# Nanobody substitutions at the interface with ApaG

The target is the bacterial Co2+/Mg2+ efflux protein ApaG.

Target sequence: MNNVEIISNIIYLENQSDPSLPLHMFSYNIEIENKLDDSIQLLNRHWEITDGNGVMNIVNGKGVVGLQPIIEQNEKFSYSSFCPIPTEFGIMNGWYEMKTSSGMSFKANIPTINLFTPTSKKN

Starting nanobody, numbered sequentially along the chain: QVQLQESGGGLVQAGGSLRLSCAASGSDISGYLMGWYRQAPGKQRELVAVIYRRATIYADSVKGRFTISRDNAKNTVYLQMDSLRPEDTAVYYCNAEQLYGNGESYWGQGTQVTVSS

Predicted complex (target, then binder):
């Protein structure tokens, strides 16, 4: 749905990472704005997380952060979570499964999130 | 399938300490992202602390006062809460996040922590 806007922000957590493991920890914040003429409920999340070795891991989960929020017209919902990967770069793709109060189900696509450590940005 | 049971909540005076426990059953939690969240009345559930392998992450409001740890032999995660303040009053929830496979998230029923002045 073009009227559900999703913005992501990503932060590399250097102090919570350990390249010798290896482990690179990222924090991501998602903001969802409902510009539809109806309220929506976030029911499920789907993530496809691809690391720098080409290994893709899939997350299918109920809700976000233990909630299935209802987002009213022109309201926003934000949450943060974490994504560990073993490589210095990776990609997160995904969507939320949503339902309007009128009963319409749809997928709200999340713009691709690029995971880069500061070192990987130096080429 | 993971089942989580919190314990260790209660009433404590400001400046006191409590240790919360989260006993897990059904699966070995050593590969999970384990966390503590809290929810005060009328507020949104918020992160307190997370542990994954040896990495720990704390909310700014609890850094230096709270410590998350795990005992894999007991399949248990702990939250040591020191220097408690009235604003720490909340229901505390344990969370287990499976980062791979089905990506399932499991939550306990919560334990009440009440900090009196």

None of these binders has been made or tested, and all structures and binding effects are predictions.

1. The first variant changes binder Ser105 to Asp in CDR3, where the serine only grazes target Arg45. Computationally, it binds more favorably than the starting design and becomes the baseline for comparison. Asp105 forms a salt bridge with target Arg45, and this charge pairing probably accounts for the gain. Binder Arg53 also comes to rest on target Leu21.

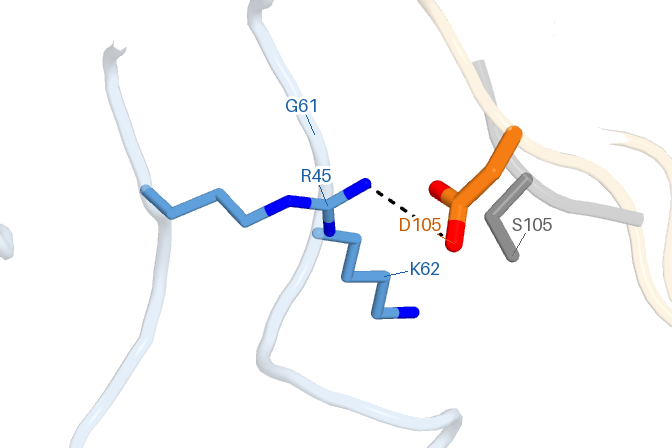
Ser105 to Asp beside target Arg45, Gly61 and Lys62, with the old side chain gray, the new one orange and target residues blue. These views use one predicted model apiece and draw its polar contacts as dashes; the description keeps to bonds found in a majority of the models.

2. Binder Tyr52, in CDR2, lies against target Leu23, Met25 and Pro84. Relative to the baseline, Tyr52 to Ile greatly weakens the predicted association. Isoleucine keeps Met25 and Pro84 but misses Leu23. Binder Arg53 loses its contacts with target Leu21 and Pro22, and binder Ile57 leaves Met25. The broad aromatic ring seems necessary to span this nonpolar patch.

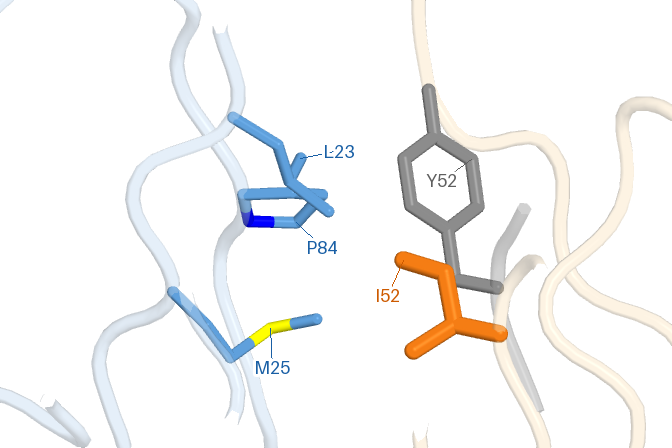
Tyr52 to Ile, with target Leu23, Met25 and Pro84.

3. Next is Gly103 to Asp, at a CDR3 position in light contact with target Ile58, Val59 and Asn60. The substitution hurts modelled binding. Aspartate retains only a marginal contact with Asn60, and binder Ile57 loses target Leu13. Glycine's small size and flexibility probably let the loop approach this target strand.

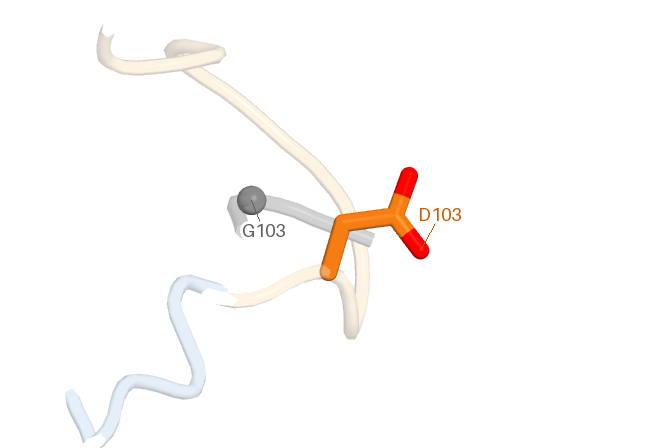
Gly103 to Asp, with the old binder laid onto the new pose and no target residue near enough to draw.

4. Binder Ile57, in CDR2, packs against target Leu13, Gln16, Met25 and Phe82. For predicted binding, Ile57 to Arg is detrimental. Arginine hydrogen-bonds to target Ser27 but keeps only Phe82 of the former partners, and binder Arg53 leaves target Leu21 and Pro22. The new polar contact apparently cannot repay the lost packing.

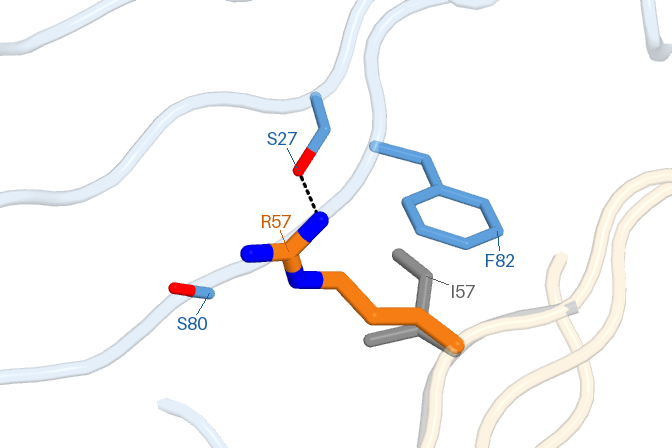
Ile57 to Arg, with the old binder laid onto the new pose and target Ser27, Ser80 and Phe82 shown.

5. Binder Arg53, also in CDR2, rests on target Leu21 and hydrogen-bonds to the backbone of Pro22. The computed verdict on Arg53 to Tyr is reduced binding. Tyrosine finds no stable partner, although binder Tyr100 and Gly101 gain hydrogen bonds to the backbone of target Pro84 and Ile58, respectively. Arginine likely suits this loop because it combines a flexible aliphatic stem with a hydrogen-bonding tip.

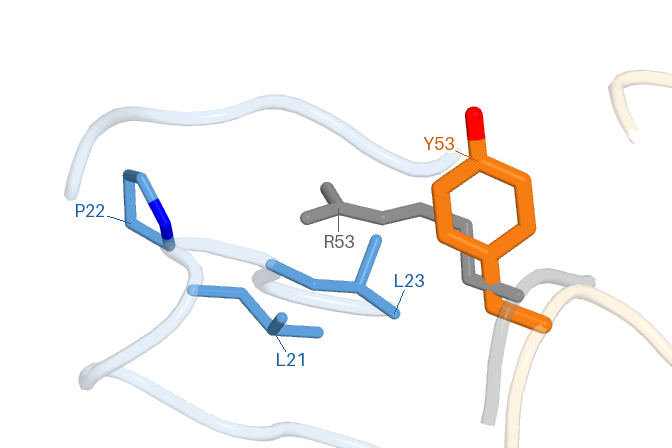
Arg53 to Tyr, with target Leu21, Pro22 and Leu23.

6. The Leu33 to Asp variant alters a CDR1 residue that only brushes target Phe82 and Pro84. It is predicted to bind more weakly than the baseline. Asp33 makes no lasting contact, binder Arg53 loses target Leu21 and Pro22, and binder Ile57 loses Leu13. The backbone hydrogen bonds of the preceding variant reappear, and binder Tyr100 packs on target Ile49, without offsetting these losses. Leucine may help position CDR2.

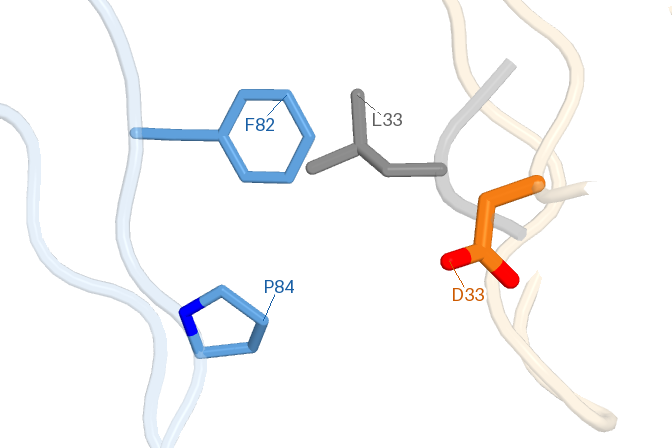
Leu33 to Asp, with target Phe82 and Pro84.

7. Binder Glu97, in CDR3, forms a salt bridge with target Arg45 in the starting design, but in the baseline it only skims Arg45, Val59 and Ser81. With Glu97 to Lys, computed binding compares unfavorably with the baseline. Lysine has no consistent partner, though binder Gly101 gains a backbone hydrogen bond with target Ile58. A positive charge near target Arg45 is a plausible liability.

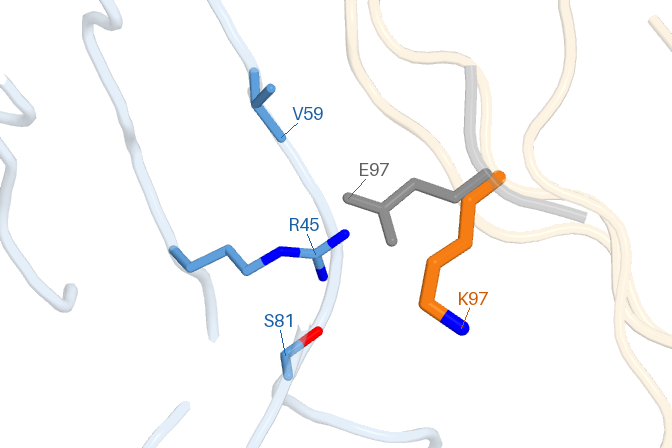
Glu97 to Lys, with target Arg45, Val59 and Ser81.

8. Leu33 to Val shortens the CDR1 side chain that lightly touches target Phe82 and Pro84. It sharply weakens the modelled association. Valine makes no steady contact, and binder Arg53 again leaves target Leu21 and Pro22. Nonpolar character alone is insufficient, which suggests that leucine's length and shape matter.

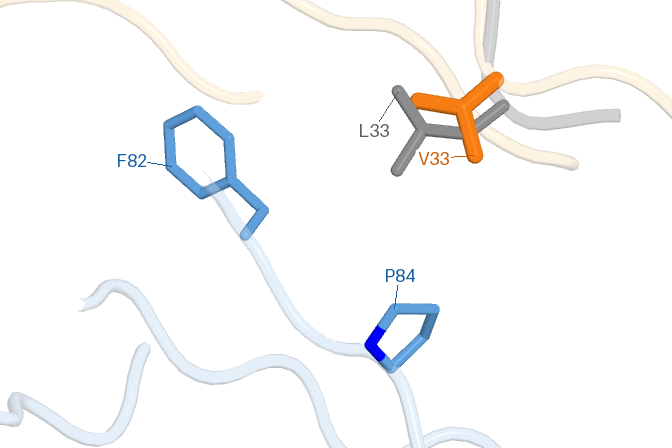
Leu33 to Val, with target Phe82 and Pro84.

9. Asp105 to Glu lengthens the binder side chain that pairs with target Arg45. This hurts predicted binding. The salt bridge persists, so the contacts do not explain the decline. The shorter aspartate may hold the charge in place at less cost in flexibility.

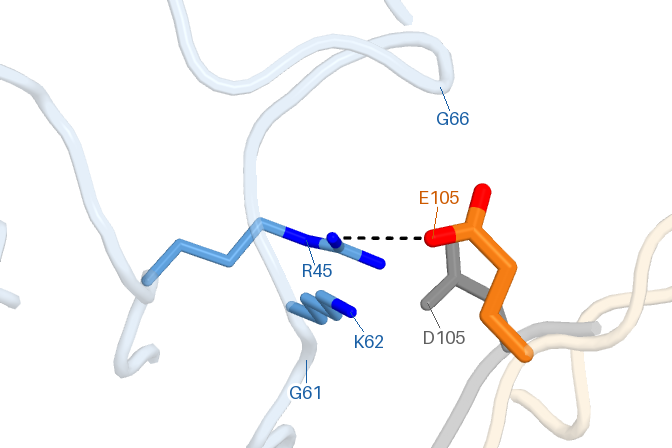
Asp105 to Glu, with target Arg45, Gly61, Lys62 and Gly66.

10. Binder Ala55, in CDR2, sits against target Gln16. In the model, Ala55 to Asp is strongly detrimental to binding. Aspartate still contacts Gln16, but binder Arg53 loses its hydrogen bond to target Pro22. A larger, charged side chain may fit poorly beside this loop, which carries the like-charged target Asp18.

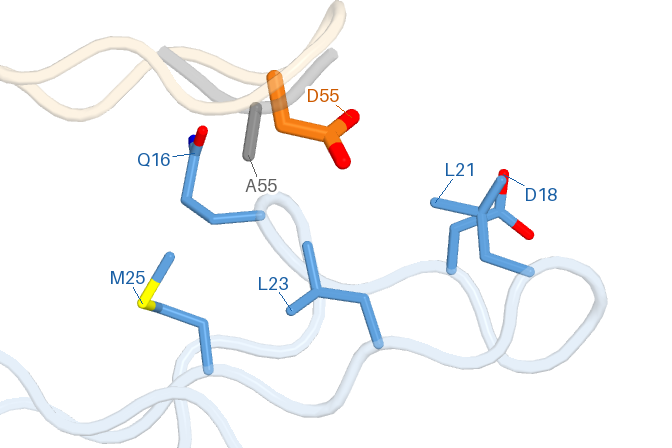
Ala55 to Asp, with target Gln16, Asp18, Leu21, Leu23 and Met25.

11. Tyr52 to Asn replaces the binder ring covering target Leu23, Met25 and Pro84. The predicted verdict is greatly reduced binding. The complex cannot be modelled with confidence, so no new contacts can be assigned. Together with the isoleucine variant, this suggests that the patch needs a large hydrophobic surface.

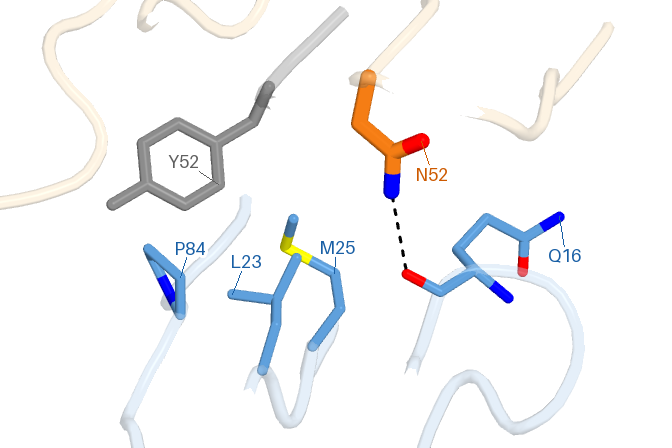
Tyr52 to Asn, with target Gln16, Leu23, Met25 and Pro84.

12. The Glu97 to Leu variant removes the binder charge lying loosely against target Arg45, Val59 and Ser81. It is predicted to be the stronger binder and becomes the baseline. Leu97 lightly touches Arg45 and Val59. Binder Gly101 gains its backbone hydrogen bond with target Ile58, but weaker variants share that bond. More likely, a nonpolar side chain suits Val59 better than either charge, with binder Asp105 already serving target Arg45.

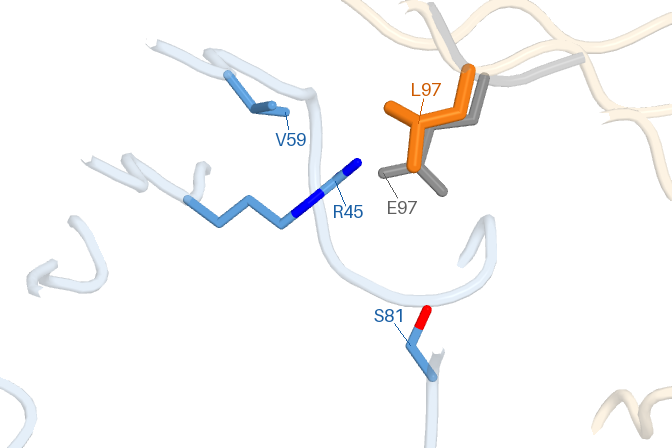
Glu97 to Leu, with target Arg45, Val59 and Ser81.

13. Binder Tyr100, in CDR3, packs against target Asn57. Computationally, the Tyr100 to Lys variant binds more favorably than the baseline and replaces it. Lysine only grazes Asn57, and binder Gln44 loses contact with target Phe77. These changes offer no explanation for the gain.

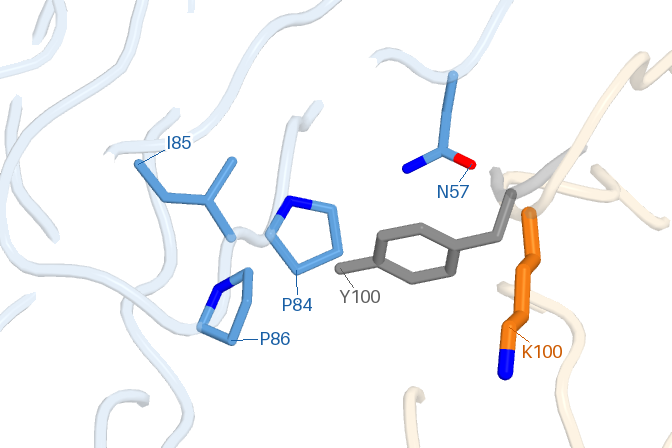
Tyr100 to Lys, with target Asn57, Pro84, Ile85 and Pro86.

14. Leu33 to His puts a ring at the CDR1 position bordering target Phe82 and Pro84. Relative to the baseline, it greatly weakens the predicted association. Histidine packs on Pro84, but binder Tyr52 loses target Met25, and binder Arg53 loses Leu21 and Pro22. Asp, Val and His all dislodge Arg53, consistent with Leu33 supporting CDR2.

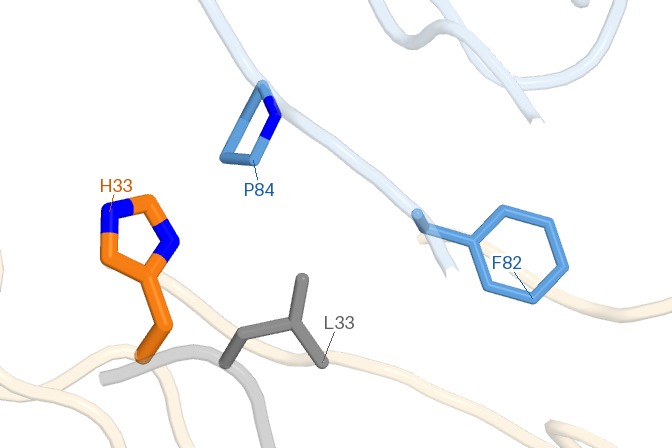
Leu33 to His, with target Phe82 and Pro84.

15. Ile57 to Phe enlarges a binder side chain that now contacts target Gln16, Met25 and Phe82. It hurts computed binding. Phenylalanine keeps Gln16 and Phe82 and reaches target Leu13 but, like arginine, gives up Met25. The compact, branched isoleucine probably fits this site better.

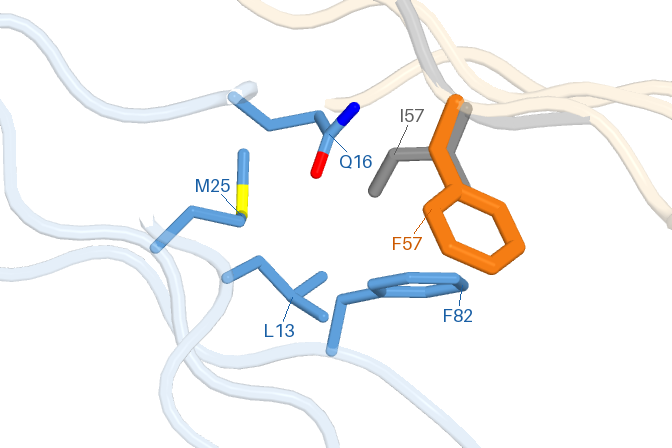
Ile57 to Phe, with target Leu13, Gln16, Met25 and Phe82.

16. Ala55 to Gly removes the binder methyl group resting on target Gln16. For modelled binding, it is strongly detrimental. Glycine makes no stable contact, binder Arg53 loses target Leu21, and binder Leu97 loses its baseline packing on target Val59. Given the aspartate result, alanine seems to fill a small space and steady the loop without adding charge.

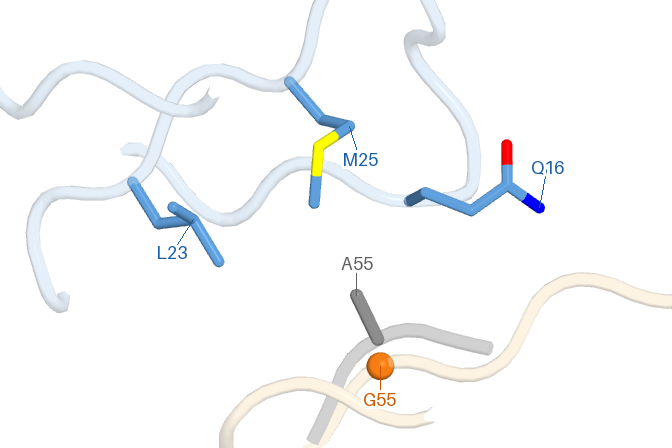
Ala55 to Gly, with target Gln16, Leu23 and Met25.

The best design is variant 13, which combines Ser105 to Asp, Glu97 to Leu and Tyr100 to Lys. It is predicted to bind far better than the starting nanobody, and its interface is modelled with confidence.

Final sequence: QVQLQESGGGLVQAGGSLRLSCAASGSDISGYLMGWYRQAPGKQRELVAVIYRRATIYADSVKGRFTISRDNAKNTVYLQMDSLRPEDTAVYYCNALQLKGNGEDYWGQGTQVTVSS

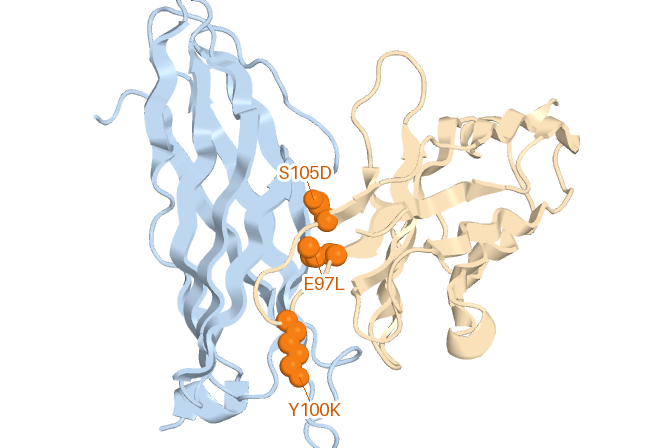
The final complex, with the target pale blue, the binder pale orange and side chains that differ from the start as orange spheres.

The predictions favor a binder that covers the nonpolar patch of target Leu23, Met25, Phe82 and Pro84. It does so with an aromatic Tyr52 and a compact Ile57, accompanied by Leu47, Val50 and Leu99. Along the neighboring target loop, they favor a small, neutral Ala55 against Gln16 and Arg53 against Leu21 and Pro22, with binder Leu33 as a likely support. Binder Arg54 adds a salt bridge to target Asp18.

In CDR3, they favor a short acidic residue at 105 for target Arg45, a nonpolar residue at 97 beside target Val59, and lysine over tyrosine at 100. Binder Gly101 and Gly103 make backbone hydrogen bonds along the target strand from Asn57 to Asn60. Framework residues Tyr37, Arg45 and Trp107 of the binder cover target Val65 to Leu67, though they were not varied.

The predictions argue against shrinking binder Tyr52, replacing Leu33 or Arg53, enlarging Ile57, resizing Ala55 or lengthening Asp105. They also disfavor an acid at 103 and a positive charge at 97. A new contact is of little predicted value when it comes at the expense of the existing CDR2 packing.